# Antibody Fv designs against the carrier domain of *Aspergillus fumigatus* nonribosomal peptide synthetase 5

Target sequence: DLETDTQRVLAVIWADMLGRDLNQTPISPSDRFFELGGHSLLQIKVAQAISKRWNIRPLPLKQVIRHHSLQDLSLAIDELV

Starting Fv, numbered sequentially along each chain (H: marks heavy, L: light, and target residues have no prefix): VH: EVQLQESGPSLVKPSQTLSLTCSVTGDSELKDFVSWIRKFPGNKLEYMGYINFDGRAVYHPSLKSRISITRDTSKNQHYLQLSSVTTEDTATYYCANLLLEYWGEGTLVTVSA VL: DIVLTQSPATLSVTPGDSVSLSCRASQSVRDALHWYQQKSHESPRLLIKYASDLESGIPSRFSGSGSGTDFTLSINSVETEDFGMYFCQQDFTELLTFGGGTKLEIK

The predicted pose of the binder on its target:
């Protein structure tokens, strides 16, 4: 189960990018982006969505690349906010 | 924002290797992600491939045996090599950022005996 | 490969006309469909991203619609600077593909 509001918002961002219906295939905190079918093009799109959603500048691409699980990336976002 | 500029020879002989350089400038973390695209006579665009953050390249399957995309992050330069060229490789070659938001000016490469 | 089929191949209009350009995907690309303009001797210019999101600096007479497999680029009241080639492009997969293009020309 998702544990924080940041995780819940990030899960929606990931689901949109991955073409995933969260009601059918939920995302857990330990899931890793590439294991769910993600790839490098989508990482850039995720970083852009994070930047827009939380008004983070500069674009948090390094954070997206370095933090592969939903929960790890969520923590990295919280540190930038 | 990034700015991209292709450079290299405009004429290559069949069976040789086409080599192009893309110089990238700007203040974006996206400068390490470059795509290569070519436009054939007749206005057909073909995505050739890209290089990602960790230096791994992804190639169009039809080109995979002949193509190499690499980079030198210290020079902000990216490189395209296409081996064993034929006249069918005559095209305008572009580099762009990964999401194709910013494109170079393009460079026409003619493959002719 | 995801094939993008654009129609018509050529569209001849008078400035002031309103036009629609079609792009059909061989399988769903959801909203990962983008539109480019390319004028003679220029590089492609992004007009619309994600089917309907107008890129910054693009005139509001351009708009996009659609999702899944059927997409439309609309130009309301064509201006003389709008003539040129228009391409759709998908990045739903890592193997990005382009449509064959529509040439917009003066009648």
């Amino acid at each position: 189960d998702l544990e924080t509001d940041t995780q819940r918002v990030l899960a929606v961002i990931w689901a949109d990018m991955l073409g995933r219906d969260l009601n059918q295939t939920p995302i857990s905190p330990s899931d890793r982006f590439f294991e769910l079918g993600g790839h490098s093009l989508l990482q850039i799109k995720v970083a852009q969505a994070i930047s827009k959603r939380w008004n983070i500048r500069p674009l948090p691409l390094k954070q997206v690349i370095r933090h592969h699980s939903l929960q790890d990336l969520s923590l990295a976002i919280d540190e930038l906010v | 924002e990034v700015q991209l500029q292709e450079s290299g020879p405009s004429l290559v002989k069949p069976s040789q290797t086409l080599s192009l350089t893309c110089s990238v400038t700007g203040d974006s973390e996206l400068k390490d992600f470059v795509s290569w695209i070519r436009k054939f006579p007749g206005n057909k665009l073909e995505y050739m491939g890209y290089i990602n953050f960790d230096g791994r390249a992804v190639y169009h399957p039809s080109l995979k045996s002949r193509i190499s995309i690499t980079r030198d992050t210290s020079k902000n330069q990216h490189y395209l090599q296409l081996s064993s060229v034929t006249t069918e490789d005559t095209a305008t070659y572009y580099c762009a950022n990964l999401l194709l938001e910013y494109w170079g000016e393009g460079t026409l490469v003619t493959v002719s005996a | 490969d995801i094939v993008l089929t654009q129609s018509p191949a050529t569209l001849s209009v008078t400035p002031g006309d309103s036009v629609s350009l079609s792009c059909r995907a061989s399988q769903s690309v959801r909203d990962a469909l983008h539109w480019y303009q390319q004028k003679s001797h220029e590089s492609p210019r992004l007009l619309i991203k994600y089917a309907s999101d107008l890129e910054s600096g693009i005139p509001s007479r351009f708009s996009g619609s659609g999702s899944g497999t059927d997409f439309t680029l609309s130009i309301n009241s064509v201006e003389t600077e709008d003539f040129g080639m228009y391409f759709c492009q998908q990045d739903f997969t890592e193997l990005l593909t382009f449509g064959g293009g529509t040439k917009l020309e003066i009648k």

All structures and binding effects described here were computed, and none was measured.

## Design 1: L:T93->Q

L:T93, in CDR-L3, only grazed L41. Changing it to glutamine was predicted to be harmless but brought no gain, so the starting Fv remained the reference, the best design so far. The glutamine brushed H39 and L41, probably too lightly to matter.

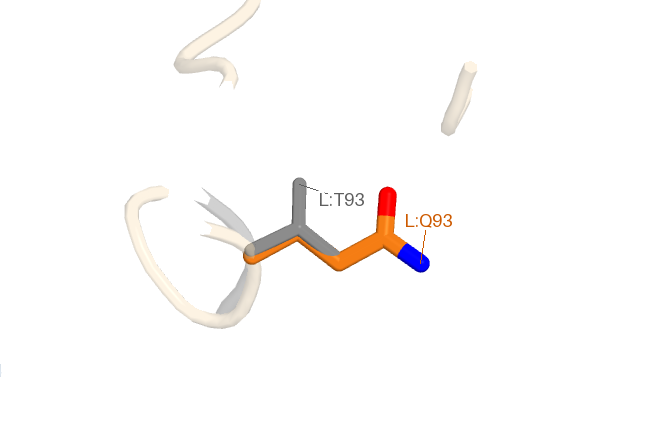
L:T93->Q, with the old side chain gray and the new one orange; target residues, blue in close-ups, were too distant to be drawn here. Here and below, any dashes link polar atoms that lie close in one sampled model; the text counts only contacts that most of the models share.

## Design 2: L:L96->V

L:L96, also in CDR-L3, made marginal contact with L41. With the smaller valine, the design ranked worse than the reference. No reliable complex was predicted, so the reason is uncertain, but leucine may have supported the loop or the pairing of the two chains.

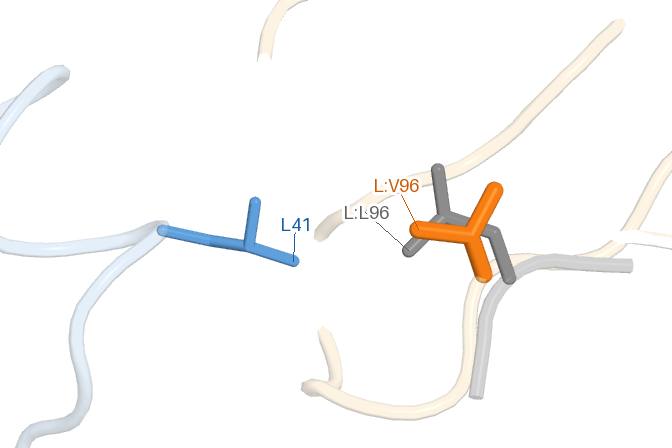
L:L96->V beside target L41.

## Design 3: L:L96->W

The same leucine at the edge of L41 became tryptophan. This design came out far behind in the prediction. It had no dependable pose to inspect, though the large indole ring may not have fitted the space that leucine occupied.

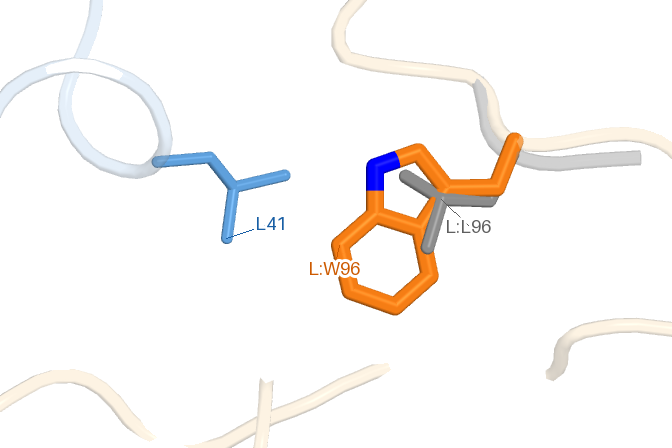
L:L96->W with target L41.

## Design 4: L:D91->S

L:D91 in CDR-L3 formed a salt bridge with K45, on a target helix. Serine in its place made the Fv far less likely to bind, by the model. The new contacts could not be established, but a short, neutral side chain would have lost the charge pairing.

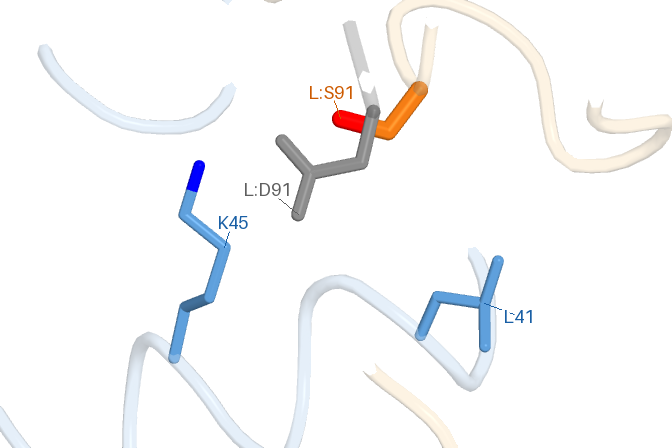
L:D91->S near target L41 and K45.

## Design 5: H:L99->I

H:L99 in CDR-H3 lay against L41, I44 and K45, along one helical face. Its isomer isoleucine was predicted to be harmful, and the Fv was not placed with confidence. Isoleucine is similarly hydrophobic but branches nearer the backbone, which suggests that shape mattered here.

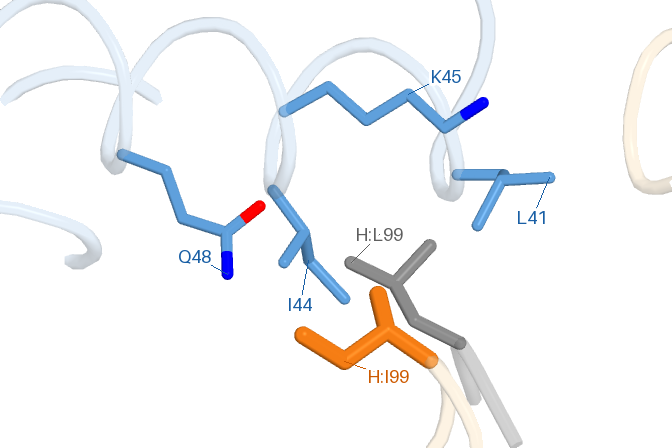
H:L99->I among target L41, I44, K45 and Q48.

## Design 6: L:L96->Y

Tyrosine replaced L:L96, the CDR-L3 leucine that just reached L41. The design ranked far worse and yielded no trustworthy complex. Both aromatics cost more than valine had, so the position seemed to tolerate added bulk less than a small loss of volume.

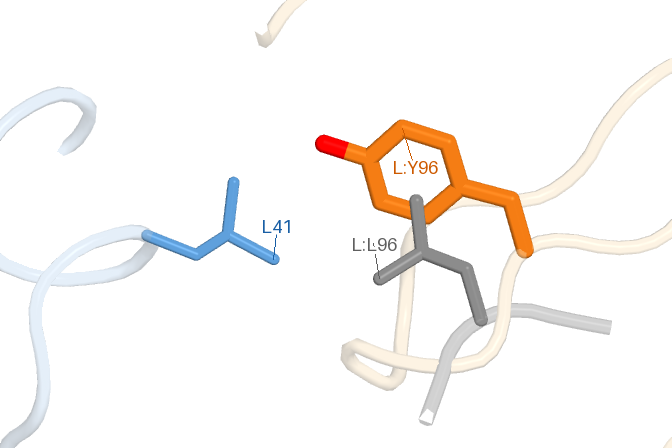
L:L96->Y next to target L41.

## Design 7: L:E94->S

L:E94 in CDR-L3 rested on H39, a target loop residue. Shortening it to serine left the design behind the reference in the prediction. The binding geometry was uncertain; serine may have lacked the reach or the negative charge to engage the histidine.

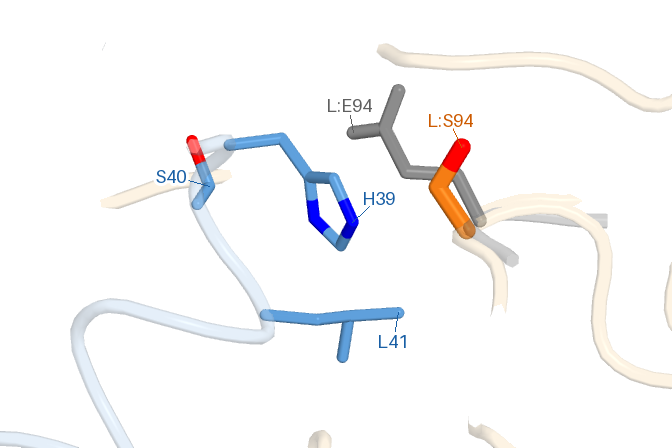
L:E94->S with target H39, S40 and L41.

## Design 8: L:E94->I

The glutamate lying against H39 was changed to isoleucine. By the model, this Fv was far less likely to bind. No credible pose emerged, but the larger penalty than with serine suggested that a branched, nonpolar side chain was especially ill suited to this polar neighborhood.

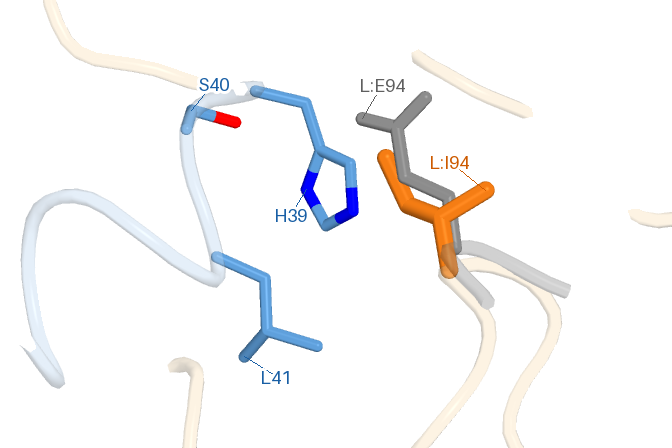
L:E94->I near target H39, S40 and L41.

## Design 9: H:F53->Y

H:F53 in CDR-H2 made hydrophobic contact with I65. Tyrosine, which adds a hydroxyl to the ring, ranked about level with the reference and was not kept. It still lay against I65, so the hydroxyl apparently altered little.

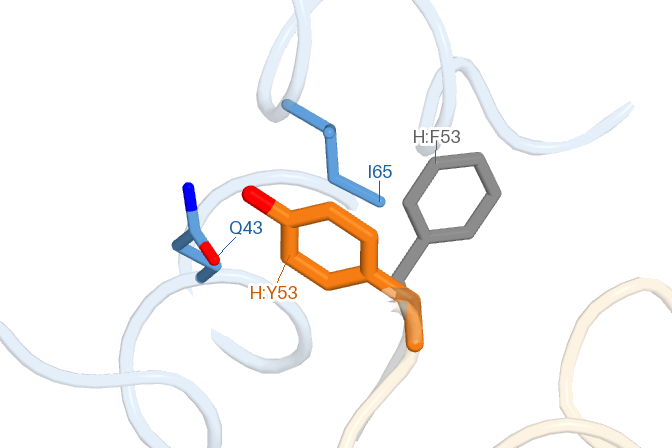
H:F53->Y beside target Q43 and I65.

## Design 10: L:D91->N

L:D91, the salt-bridge partner of K45, became asparagine. The change was predicted to be harmful, though less so than serine, and left the pose in doubt. Asparagine keeps roughly the size of aspartate without its charge, which pointed to the charge as important.

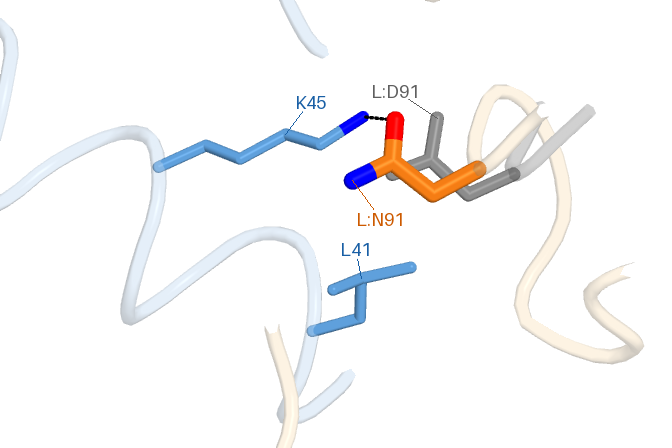
L:D91->N with target L41 and K45.

## Design 11: L:D91->L

Leucine took the place of the same aspartate opposite K45. The design came out far behind in the prediction, with no reliable contacts to read. Leucine presumably left the lysine's charge uncompensated, consistent with all three neutral replacements ranking below aspartate.

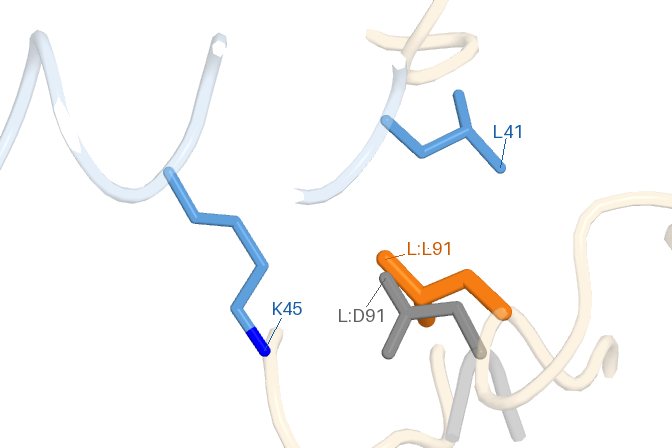
L:D91->L beside target L41 and K45.

## Design 12: L:A32->D

L:A32 in CDR-L1 scarcely reached K45. With aspartate there, the design ranked better and became the reference. L:D32 formed a salt bridge with K45, and giving the lysine another acidic partner beside L:D91 was the likely benefit. Elsewhere, L:Y50 gained a hydrogen bond to Q48 and H:F53 gained contact with I44, which may also have helped.

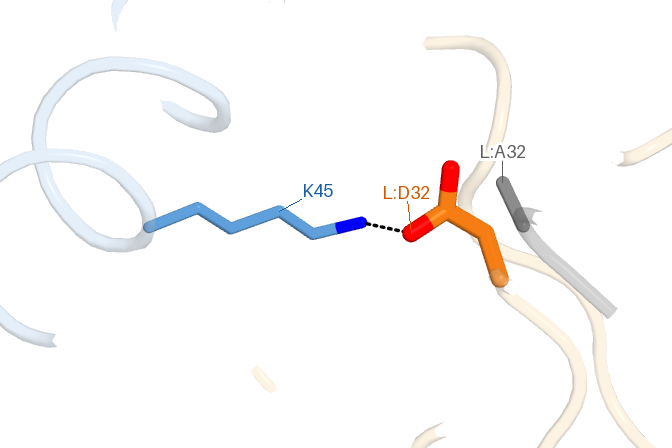
L:A32->D with target K45.

## Design 13: H:L98->F

H:L98 in CDR-H3 sat against L41 and I44. Changing it to phenylalanine, with L:A32->D retained, was predicted to be very harmful. The complex could not be modelled confidently; the larger, rigid ring may have crowded a helical surface that leucine fitted.

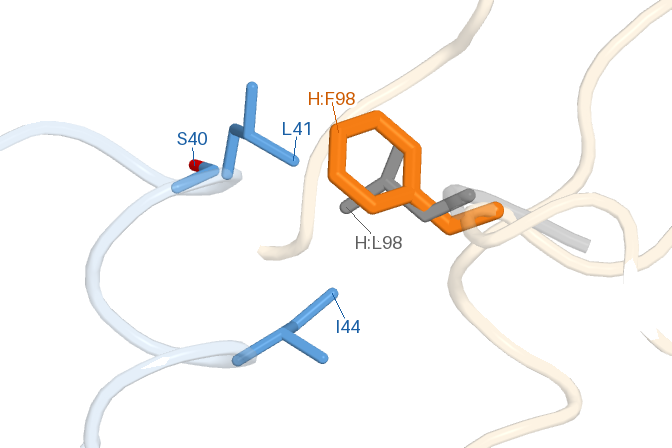
H:L98->F near target S40, L41 and I44.

## Design 14: H:F53->N

In the reference, H:F53 of CDR-H2 contacted S40, Q43, I44, L61 and I65. Replacing it with the small, polar asparagine put the design far ahead in the prediction. It became the reference, carrying L:A32->D as well.

H:N53 only skimmed I65, while H:F33 in CDR-H1 gained contacts with S40, I44 and I65. The ring at position 53 may have kept H:F33 from settling onto this patch. That would also fit the neutral result with tyrosine, which kept the ring.

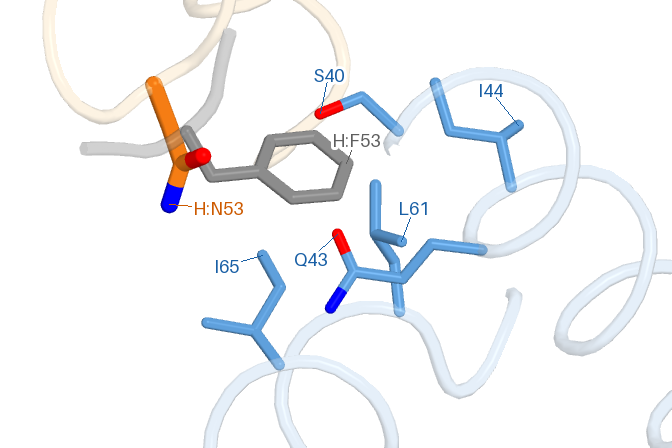
H:F53->N among target S40, Q43, I44, L61 and I65.

## Design 15: H:L30->I

H:L30 in CDR-H1 touched the hydrophobic residues I44, L59 and L61. Isoleucine ranked about the same as the reference and was not carried forward. It kept only the L61 contact, and the salt bridge between L:D53 and K52 was also lost. The contacts did not explain why these losses cost so little.

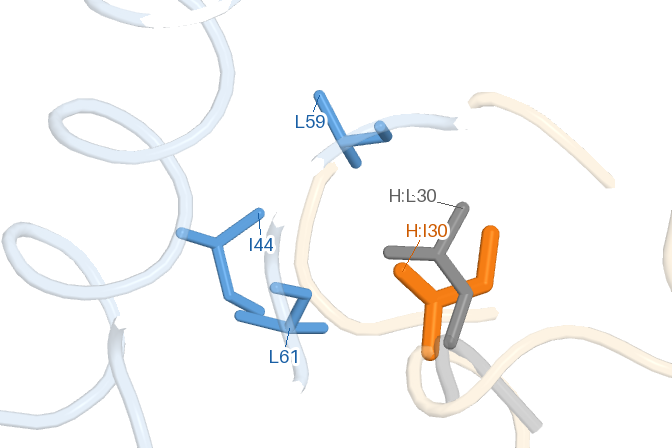
H:L30->I with target I44, L59 and L61.

## The best design

Design 14, L:A32->D/H:F53->N, was the best overall and ranked far better than the starting Fv. Its interface was predicted with moderate confidence.

Final sequence: VH: EVQLQESGPSLVKPSQTLSLTCSVTGDSELKDFVSWIRKFPGNKLEYMGYINNDGRAVYHPSLKSRISITRDTSKNQHYLQLSSVTTEDTATYYCANLLLEYWGEGTLVTVSA VL: DIVLTQSPATLSVTPGDSVSLSCRASQSVRDDLHWYQQKSHESPRLLIKYASDLESGIPSRFSGSGSGTDFTLSINSVETEDFGMYFCQQDFTELLTFGGGTKLEIK

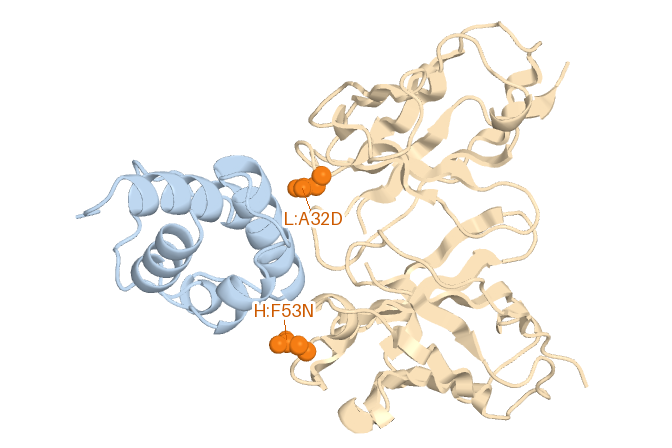
The final complex, with the target pale blue, the Fv pale orange and the side chains from L:A32->D/H:F53->N as orange spheres.

## What the predictions favored against this target

The predictions favored acidic side chains around K45, at both L:D91 and L:D32, and glutamate at L:E94 beside H39. On the hydrophobic face formed by L41 and I44, they preferred leucine at H:L98 and H:L99. Leucine was also preferred at L:L96, despite its slight target contact. At H:53, a small polar residue ranked above the aromatics, possibly by making room for H:F33 across S40, I44, L61 and I65.

Other polar contacts in the final model were never varied: salt bridges from L:R30 to D16 and L:D53 to K52, and hydrogen bonds from H:N52 to S40 and from H:E101 and L:Y50 to Q48. L:T93 and H:L30 each tolerated the one change tried.

By these predictions, the changes to avoid were neutral residues at L:D91 or L:E94, aromatic rings at L:L96 or H:L98, and beta-branched residues at L:L96 or H:L99.